# Mutating a minibinder against a malic enzyme domain protein

Our target is the malic enzyme NAD-binding domain-containing protein from Aliarcobacter butzleri.

Target sequence: MHDDQHGTAIITSAALMNASEMIDIKIEDMKIVVVGAGAAAIACSTMYKELGVKNLIMCDSKGVIHKGRTDLNKYKKEFITQTDITTMEEAFKDANMVLGLSKPGTFSQEHIKLMSEEPIVFTLANPTPELFPEEVFEVKPKAIVGTGRSDCPNQVNNVLGFPFIFRGALDVQARTK

Starting binder: PTRRVRVSRTYFQLLVLYALLHEEPELFEIYYRRFLRGLRDGDDYAFKDEEEEDRMRDIAERFFREQGEDVEFEVEDR

Predicted starting complex, target first:
């Protein structure tokens, strides 16, 4: 197993636990969209299920991993949706959290608009996130946004895993003061 | 200033694993496997006794202090 995927899984699991507390929604009740189906996305989503996530929808480059897909490897098959959802718009509808582990352009402000009122948006693609925090705040001013970039206020790689330690950095853009 | 932070056992294990990944990769492999097994089996603590937990706490606290976070972890029951 590749060390980068495990580090990502560890930090995003800590972030999930923090997010659950911040928005006061139990992990078991959160609707989570994972955009990306590479090694890191599989590792994160596997750990999320072990932590109690019940409503996780994974998307790859061809969109939602739904029941009608015939092109799935053995790892992706574990994340076939249990519902009739087939589009990313359906996946994002009322979602509490999106975990972006792909590349720029894989989801948009229009997808973010469909999410819950206080969505958790982790745009972890490197070197460029799927969306910059400013773009998310334009459509969801109460969002909590984390990125993997060191020049953005809320670095997930180094800060979102420790809300009590790095909450100031994470909260600067999300907190209303 | 040193902050005392209360953390659940699961969250503490994630913090330790993150520190081990960077500081002690060989130990990381051992404890990561234990952590994952614990999640599945319901015997969810990777540290077998108080001495092992204290050693891991010291590694984690030192790692985060080196990152600029002067914290002491207070692990909740179980």
């Amino acid at each position: 197993m590749h060390d980068d995927q495990h580090g990502t899984a560890i930090i995003t699991s800590a972030a999930l636990m923090n997010a659950s507390e911040m928005i006061d929604i139990k992990i078991e009740d959160m609707k989570i969209v994972v955009v990306g189906a590479g090694a890191a996305a599989i590792a994160c989503s596997t750990m999320y299920k072990e932590l109690g996530v019940k409503n996780l929808i994974m998307c790859d480059s061809k969109g939602v991993i739904h029941k009608g897909r015939t092109d799935l490897n053995k790892y992706k098959k574990e994340f076939i949706t249990q519902t009739d959802i087939t589009t990313m718009e359906e996946a994002f509808k009322d979602a509490n959290m999106v975990l972006g582990l792909s590349k720029p352009g894989t989801f948009s402000q229009e997808h973010i608009k469909l999410m819950s009122e206080e969505p958790i948006v982790f745009t972890l693609a490197n070197p460029t996130p799927e969306l910059f925090p400013e773009e998310v705040f334009e459509v969801k001013p109460k969002a909590i946004v984390g990125t993997g970039r060191s020049d953005c206020p809320n670095q997930v790689n180094n800060v979102l895993g420790f809300p009590f330690i790095f909450r100031g950095a994470l909260d600067v853009q999300a907190r209303t003061k | 200033p040193t902050r005392r932070v209360r953390v659940s056992r699961t969250y503490f294990q994630l913090l330790v694993l993150y520190a081990l990944l960077h500081e002690e990769p060989e130990l990381f492999e051992i404890y990561y496997r234990r952590f994952l097994r614990g999640l599945r089996d319901g015997d969810d603590y990777a540290f077998k006794d108080e001495e092992e937990e204290d050693r891991m706490r010291d590694i984690a606290e030192r790692f985060f202090r080196e990152q600029g976070e002067d914290v002491e972890f207070e692990v909740e029951d179980r």

Every structure and binding verdict here is computed rather than measured.

## R3V/Y11M/L14N/E69R

We begin with R3V/Y11M/L14N/E69R, which is predicted to reduce affinity sharply. In the starting binder, Tyr11 lies against target Ala14, Met17, Asn18 and Pro163, hydrogen bonding to Asn18 and the Phe162 backbone. Binder Leu14 covers target Ile10, Ser13 and Ala14. The candidate cannot be placed reliably, but methionine lacks tyrosine's hydroxyl, and asparagine plausibly suits that largely nonpolar patch poorly.

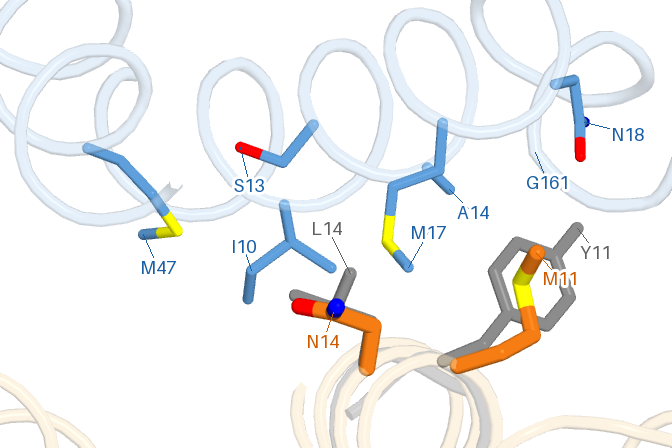
Y11M/L14N near target Ile10, Ala14 and Asn18, with old side chains gray, new ones orange and target residues blue. Each close-up shows one of several predicted models, with close polar atoms joined by dashes; a bond that most other predictions lack is treated as absent in the text.

## Y11E/L14T/Y18R

With Y11E/L14T/Y18R, predicted recognition is far poorer than in the parent sequence, our best design so far. Binder Tyr18 normally rests on target Ile10 and Ile11. No dependable pose emerges, probably because this face of the binder's first helix trades three large packing groups for two charges and a small polar residue.

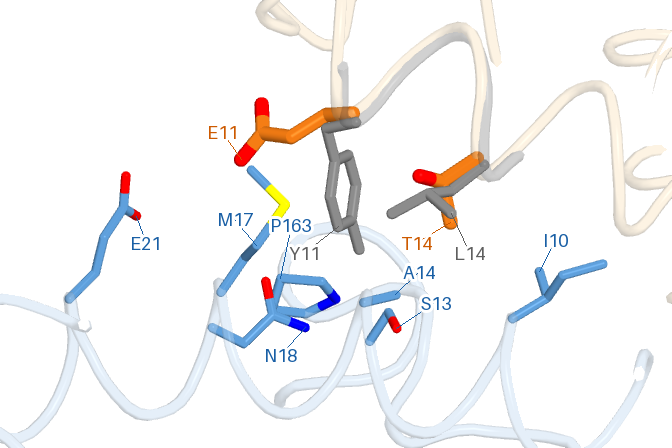
Y11E/L14T near target Ala14, Met17 and Glu21.

## R3Y/F28H/L39I/F64L

The computed outcome of R3Y/F28H/L39I/F64L is a large loss of binding. In the parent sequence, Phe28 meets target Ile10 and Leu39 meets target Glu50, while Arg3 and Phe64 make little or no contact. Histidine may be too polar a partner for isoleucine, but without a reliable complex the cause stays open.

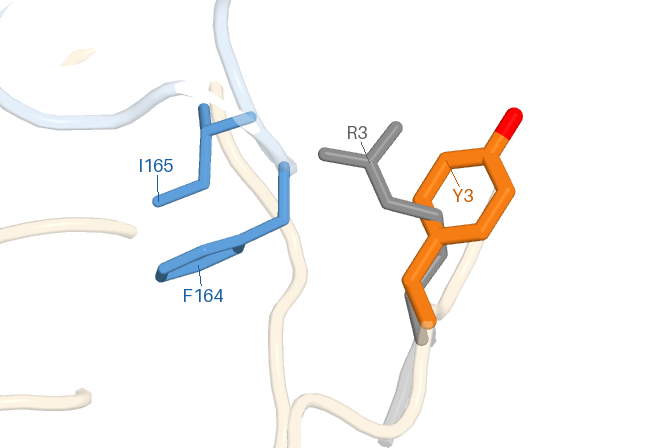
R3Y beside target Phe164 and Ile165.

## V5M/Y18F/L36M/E69Q

Looking at V5M/Y18F/L36M/E69Q, the predicted verdict is favorable, and this becomes the parent sequence. The binder shifts, and its position 18 gives up a hydrogen bond to the target's Asn157 backbone. The new phenylalanine keeps target Ile10 and Ile11 and adds Gln155, Val156 and Val159, a mostly greasy setting for a plain ring.

Binder Met5 reaches target Leu160, where valine touched Phe164, and binder Met36 settles against target Met47 and Glu50. Binder Gln69 hydrogen bonds to target Asn157, and the binder's unchanged Phe64 now meets target Val156 and Leu160. Broader packing likely explains the gain, though we cannot credit any one mutation.

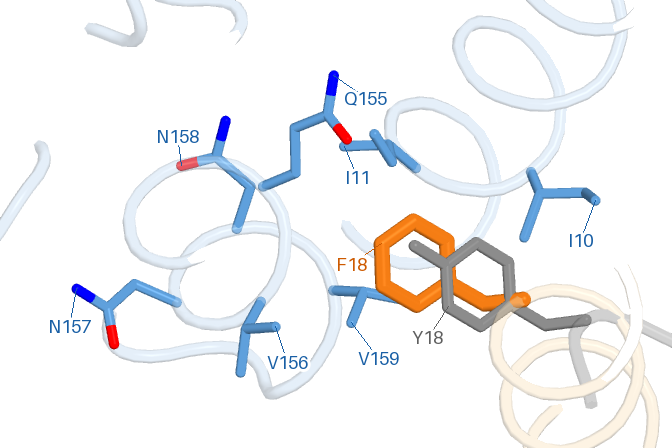
Y18F among target Ile10, Ile11, Val156 and Val159.

## L14K/F18Y/H22M

Should L14K/F18Y/H22M be adopted, we expect the target to be held far more weakly. No trustworthy pose remains. The starting binder accommodates Tyr18, and binder His22 only grazes the target, so suspicion falls on Lys14, which would bring a charge against target Ile10 and Ala14.

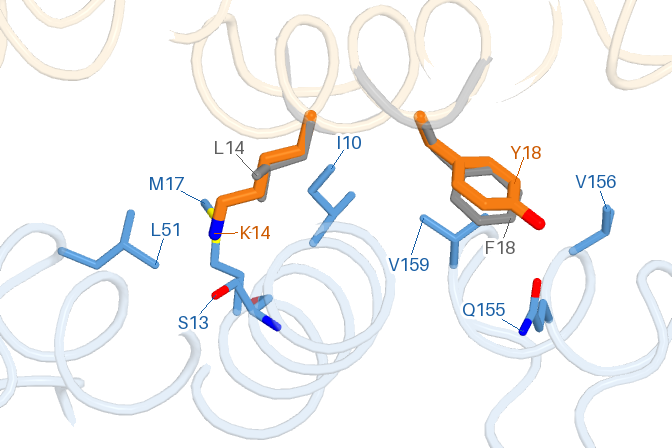
L14K/F18Y near target Ile10, Ser13 and Val156.

## L39N/F63Y/Q69V

L39N/F63Y/Q69V is modelled as roughly affinity-neutral, so the parent sequence stays. Binder Asn39 only brushes target Glu50, where leucine lay against Glu50 and Leu51. Binder Val69 loses the hydrogen bond to target Asn157, and binder Tyr63 makes no lasting contact. The pose shifts and the contacts thin out, so they do not explain the even result.

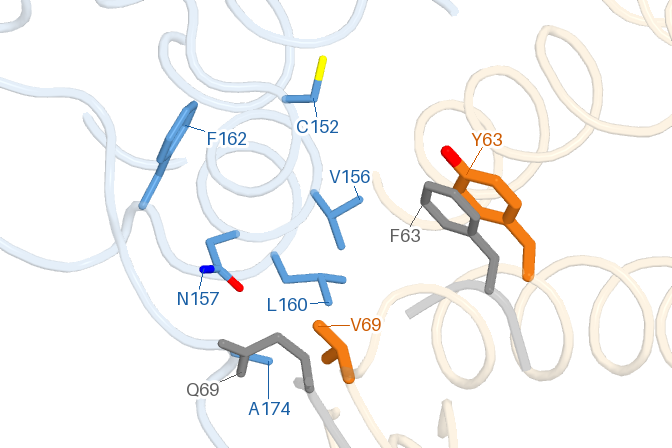
F63Y/Q69V near target Cys152, Asn157 and Leu160.

## F18R/Y32L/M36L

In the F18R/Y32L/M36L candidate, predicted recognition is much poorer. Its placement is uncertain, but binder Arg18 would put a charge among the target's isoleucines and valines. The binder also loses the Tyr32 ring that leans on target His6 and Met47, while Leu36 simply restores the starting residue.

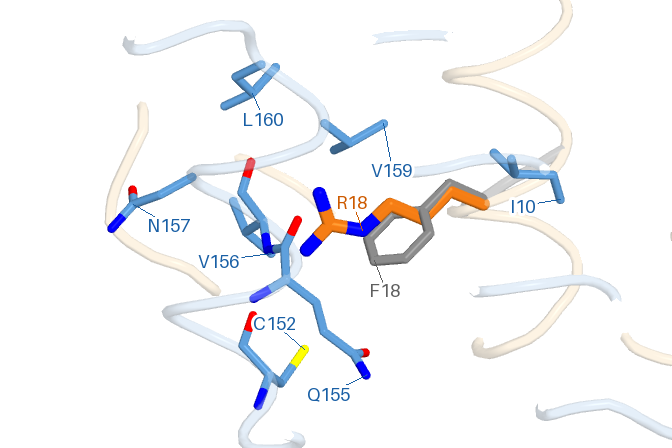
F18R near target Ile10, Val156 and Val159.

## L14E/L15V/F18L

The outcome of L14E/L15V/F18L is a steep predicted loss of binding. With no credible pose, we reason from the parent sequence. Binder Glu14 would press a carboxylate against target Ile10 and Ala14, and binder Leu18 may underfill the ring's space. Binder Leu15 makes only light contact at this stage.

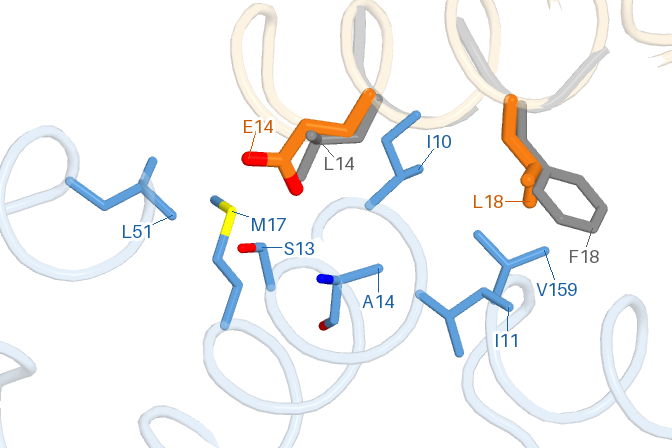
L14E/F18L near target Ile10, Ile11 and Ala14.

## L21N/E23L/G42D/R62D

For L21N/E23L/G42D/R62D, the computed verdict is favorable, and we carry all four forward. Binder Leu21 had pressed against target Asp3, whereas asparagine just skims target Met1, His2, Asp3 and Gly7. A small polar group may suit this polar edge better. The other three mutations make no steady contact, though they could act indirectly. Elsewhere, binder His22 gains packing with target Cys152, and binder Tyr32 with target Ile10.

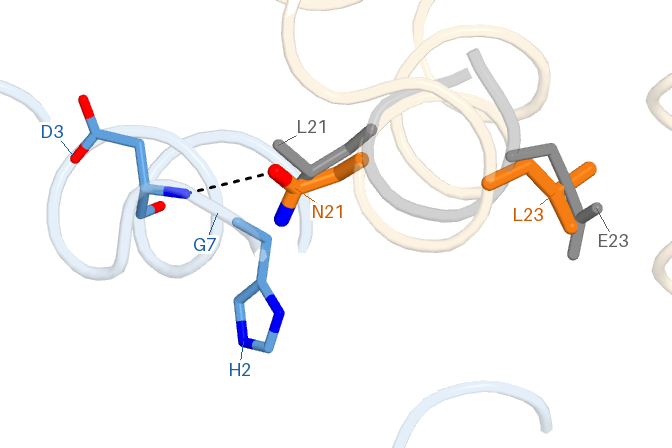
L21N/E23L with target His2, Asp3 and Gly7.

## F28L/Y32F/Q67M

If we adopt F28L/Y32F/Q67M, the predicted hold on the target is far weaker. In the parent sequence, Phe28 and Tyr32 share target His6 and Ile10, while Gln67 lies on target Cys152 and Val156. The candidate sits differently, and none of its three new side chains keeps a stable contact. These positions may together help set the binder's orientation.

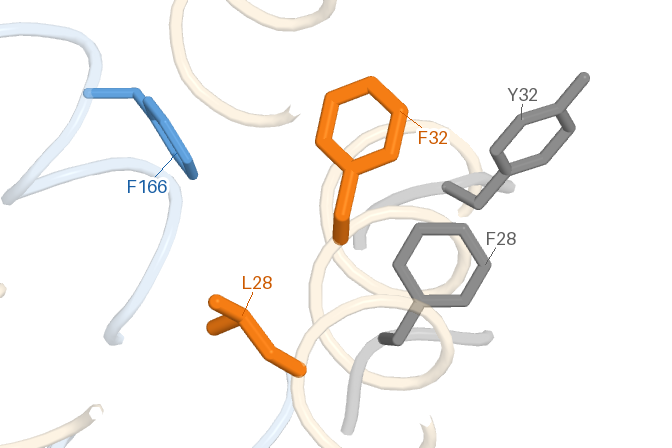
F28L/Y32F with target Phe166.

## Y11F/L14M/F28Y

Y11F/L14M/F28Y is predicted to be strongly affinity-reducing. Without the hydroxyl, binder Phe11 loses hydrogen bonds to target Asn18 and the Val159 backbone, and touches only Ala14. Binder Met14 leaves target Ile10 and reaches Met17 and Leu51. Binder Tyr28 does gain a hydrogen bond to target His6, but the shifted pose sheds contacts with target Gln155, Val159 and Leu160. The losses apparently outweigh the gains.

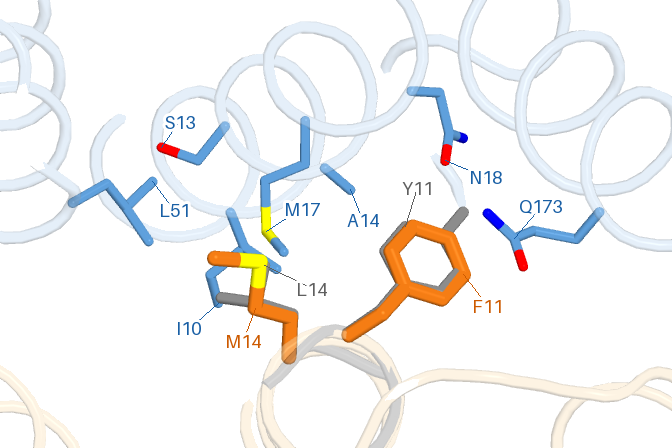
Y11F/L14M near target Ala14, Met17, Asn18 and Leu51.

## Y11N/F18Y/E29Q/L39R

With Y11N/F18Y/E29Q/L39R, modelled recognition falls far below that of the parent sequence. E29Q should ease repulsion from target Asp3, yet no convincing complex forms. Binder Asn11 is probably too short to replace tyrosine's packing and hydrogen bonds, although the other mutations may contribute.

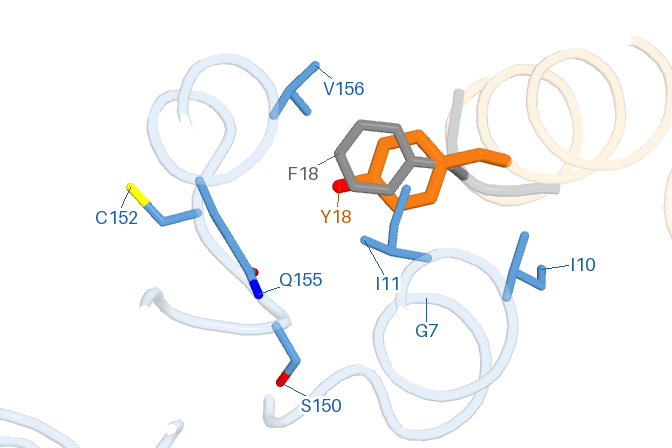
F18Y near target Ile10, Ile11 and Gln155.

## Y11W/Y32L/Q67W

Y11W/Y32L/Q67W brings a large loss of predicted binding. The pose is unresolved, so we can only infer why. Tryptophan at binder position 11 is unlikely to reproduce tyrosine's hydrogen bonds, and at 67 it may crowd target Cys152 and Val156. Binder Leu32 again removes a ring from beside target His6.

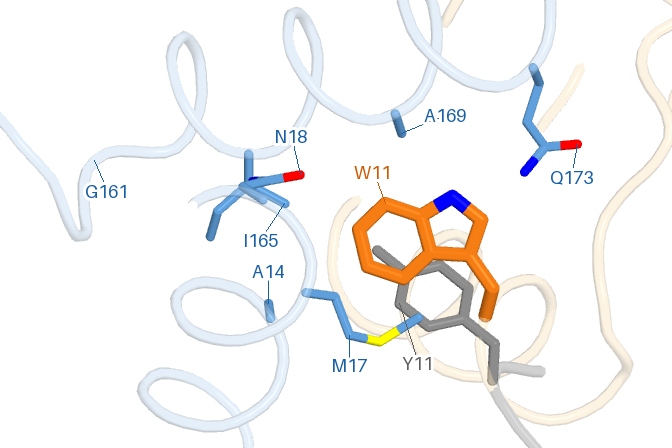
Y11W near target Ala14, Met17 and Asn18.

## S8M/N21I/P25Q/M36T

Looking at S8M/N21I/P25Q/M36T, the predicted verdict is strongly unfavorable. The candidate finds no well-defined position. Threonine probably cannot span target Thr46, Met47 and Glu50 as binder Met36 does, and binder Ile21 returns a greasy group to the edge near target Asp3. Binder Ser8 and Pro25 had only glancing contacts.

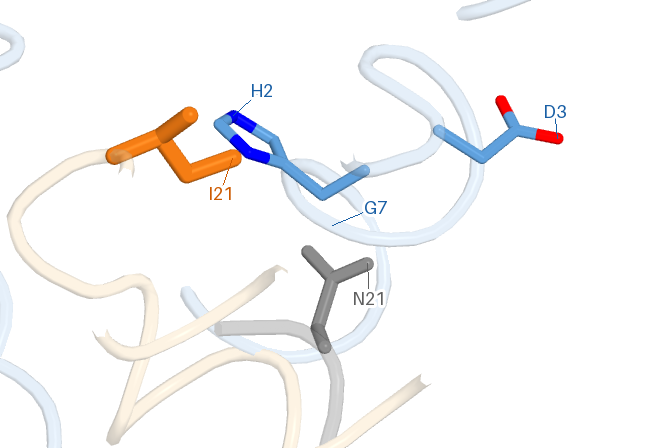
N21I near target His2, Asp3 and Gly7.

## Q13K/K48F/M56A

Should Q13K/K48F/M56A be adopted, the target is expected to be held more tightly, and we keep all three. None of these positions has a lasting target contact before or after. Binder Tyr32 picks up target Ala9, perhaps through a subtle adjustment of the fold, but the contacts leave this gain largely unexplained.

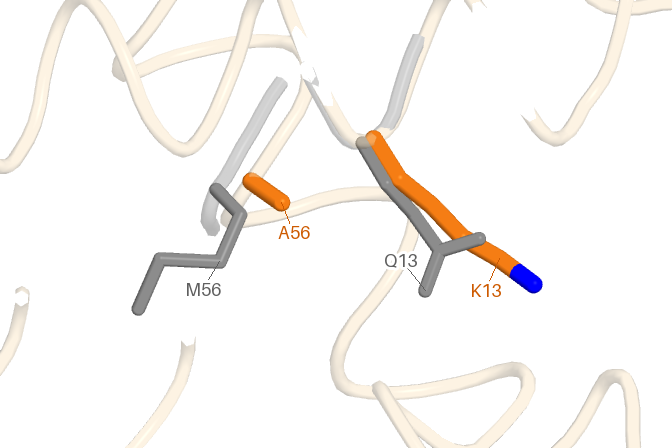
Q13K/M56A, with no target residue close enough to draw.

## What this target wants

The best design combines V5M/Y18F/L36M/E69Q, L21N/E23L/G42D/R62D and Q13K/K48F/M56A, and is predicted to bind far better than the start.

Final binder: PTRRMRVSRTYFKLLVLFALNHLEPELFEIYYRRFMRGLRDDDDYAFFDEEEEDRARDIAEDFFREQGQDVEFEVEDR

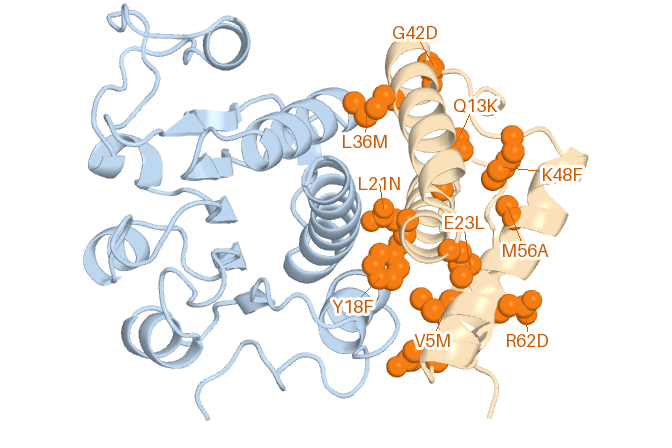
The final complex, with the target pale blue, the binder pale orange and side chains that differ from the start as orange spheres.

Because mutations always arrive in groups, preferences at single positions remain inferences. On the binder's first helix, the predictions favor Tyr11 for packing and hydrogen bonding around target Asn18, Leu14 against target Ile10 and Ala14, and Phe18 between target Ile11, Val156 and Val159. On its second helix, they favor aromatic Phe28 and Tyr32 over target His6 and Ile10, and a long, flexible Met36 on target Met47, with binder Arg40 keeping its salt bridge to target Glu50.

Around that core, binder Met5 and Phe64 supply nonpolar cover for target Leu160, and a small polar residue appears to suit binder position 21. The predictions argue against charged or small polar side chains at binder positions 11, 14 and 18, and against removing the rings at 28 and 32. Even conservative swaps at 11, 14, 28 and 32 appear only in candidates predicted to bind much more weakly.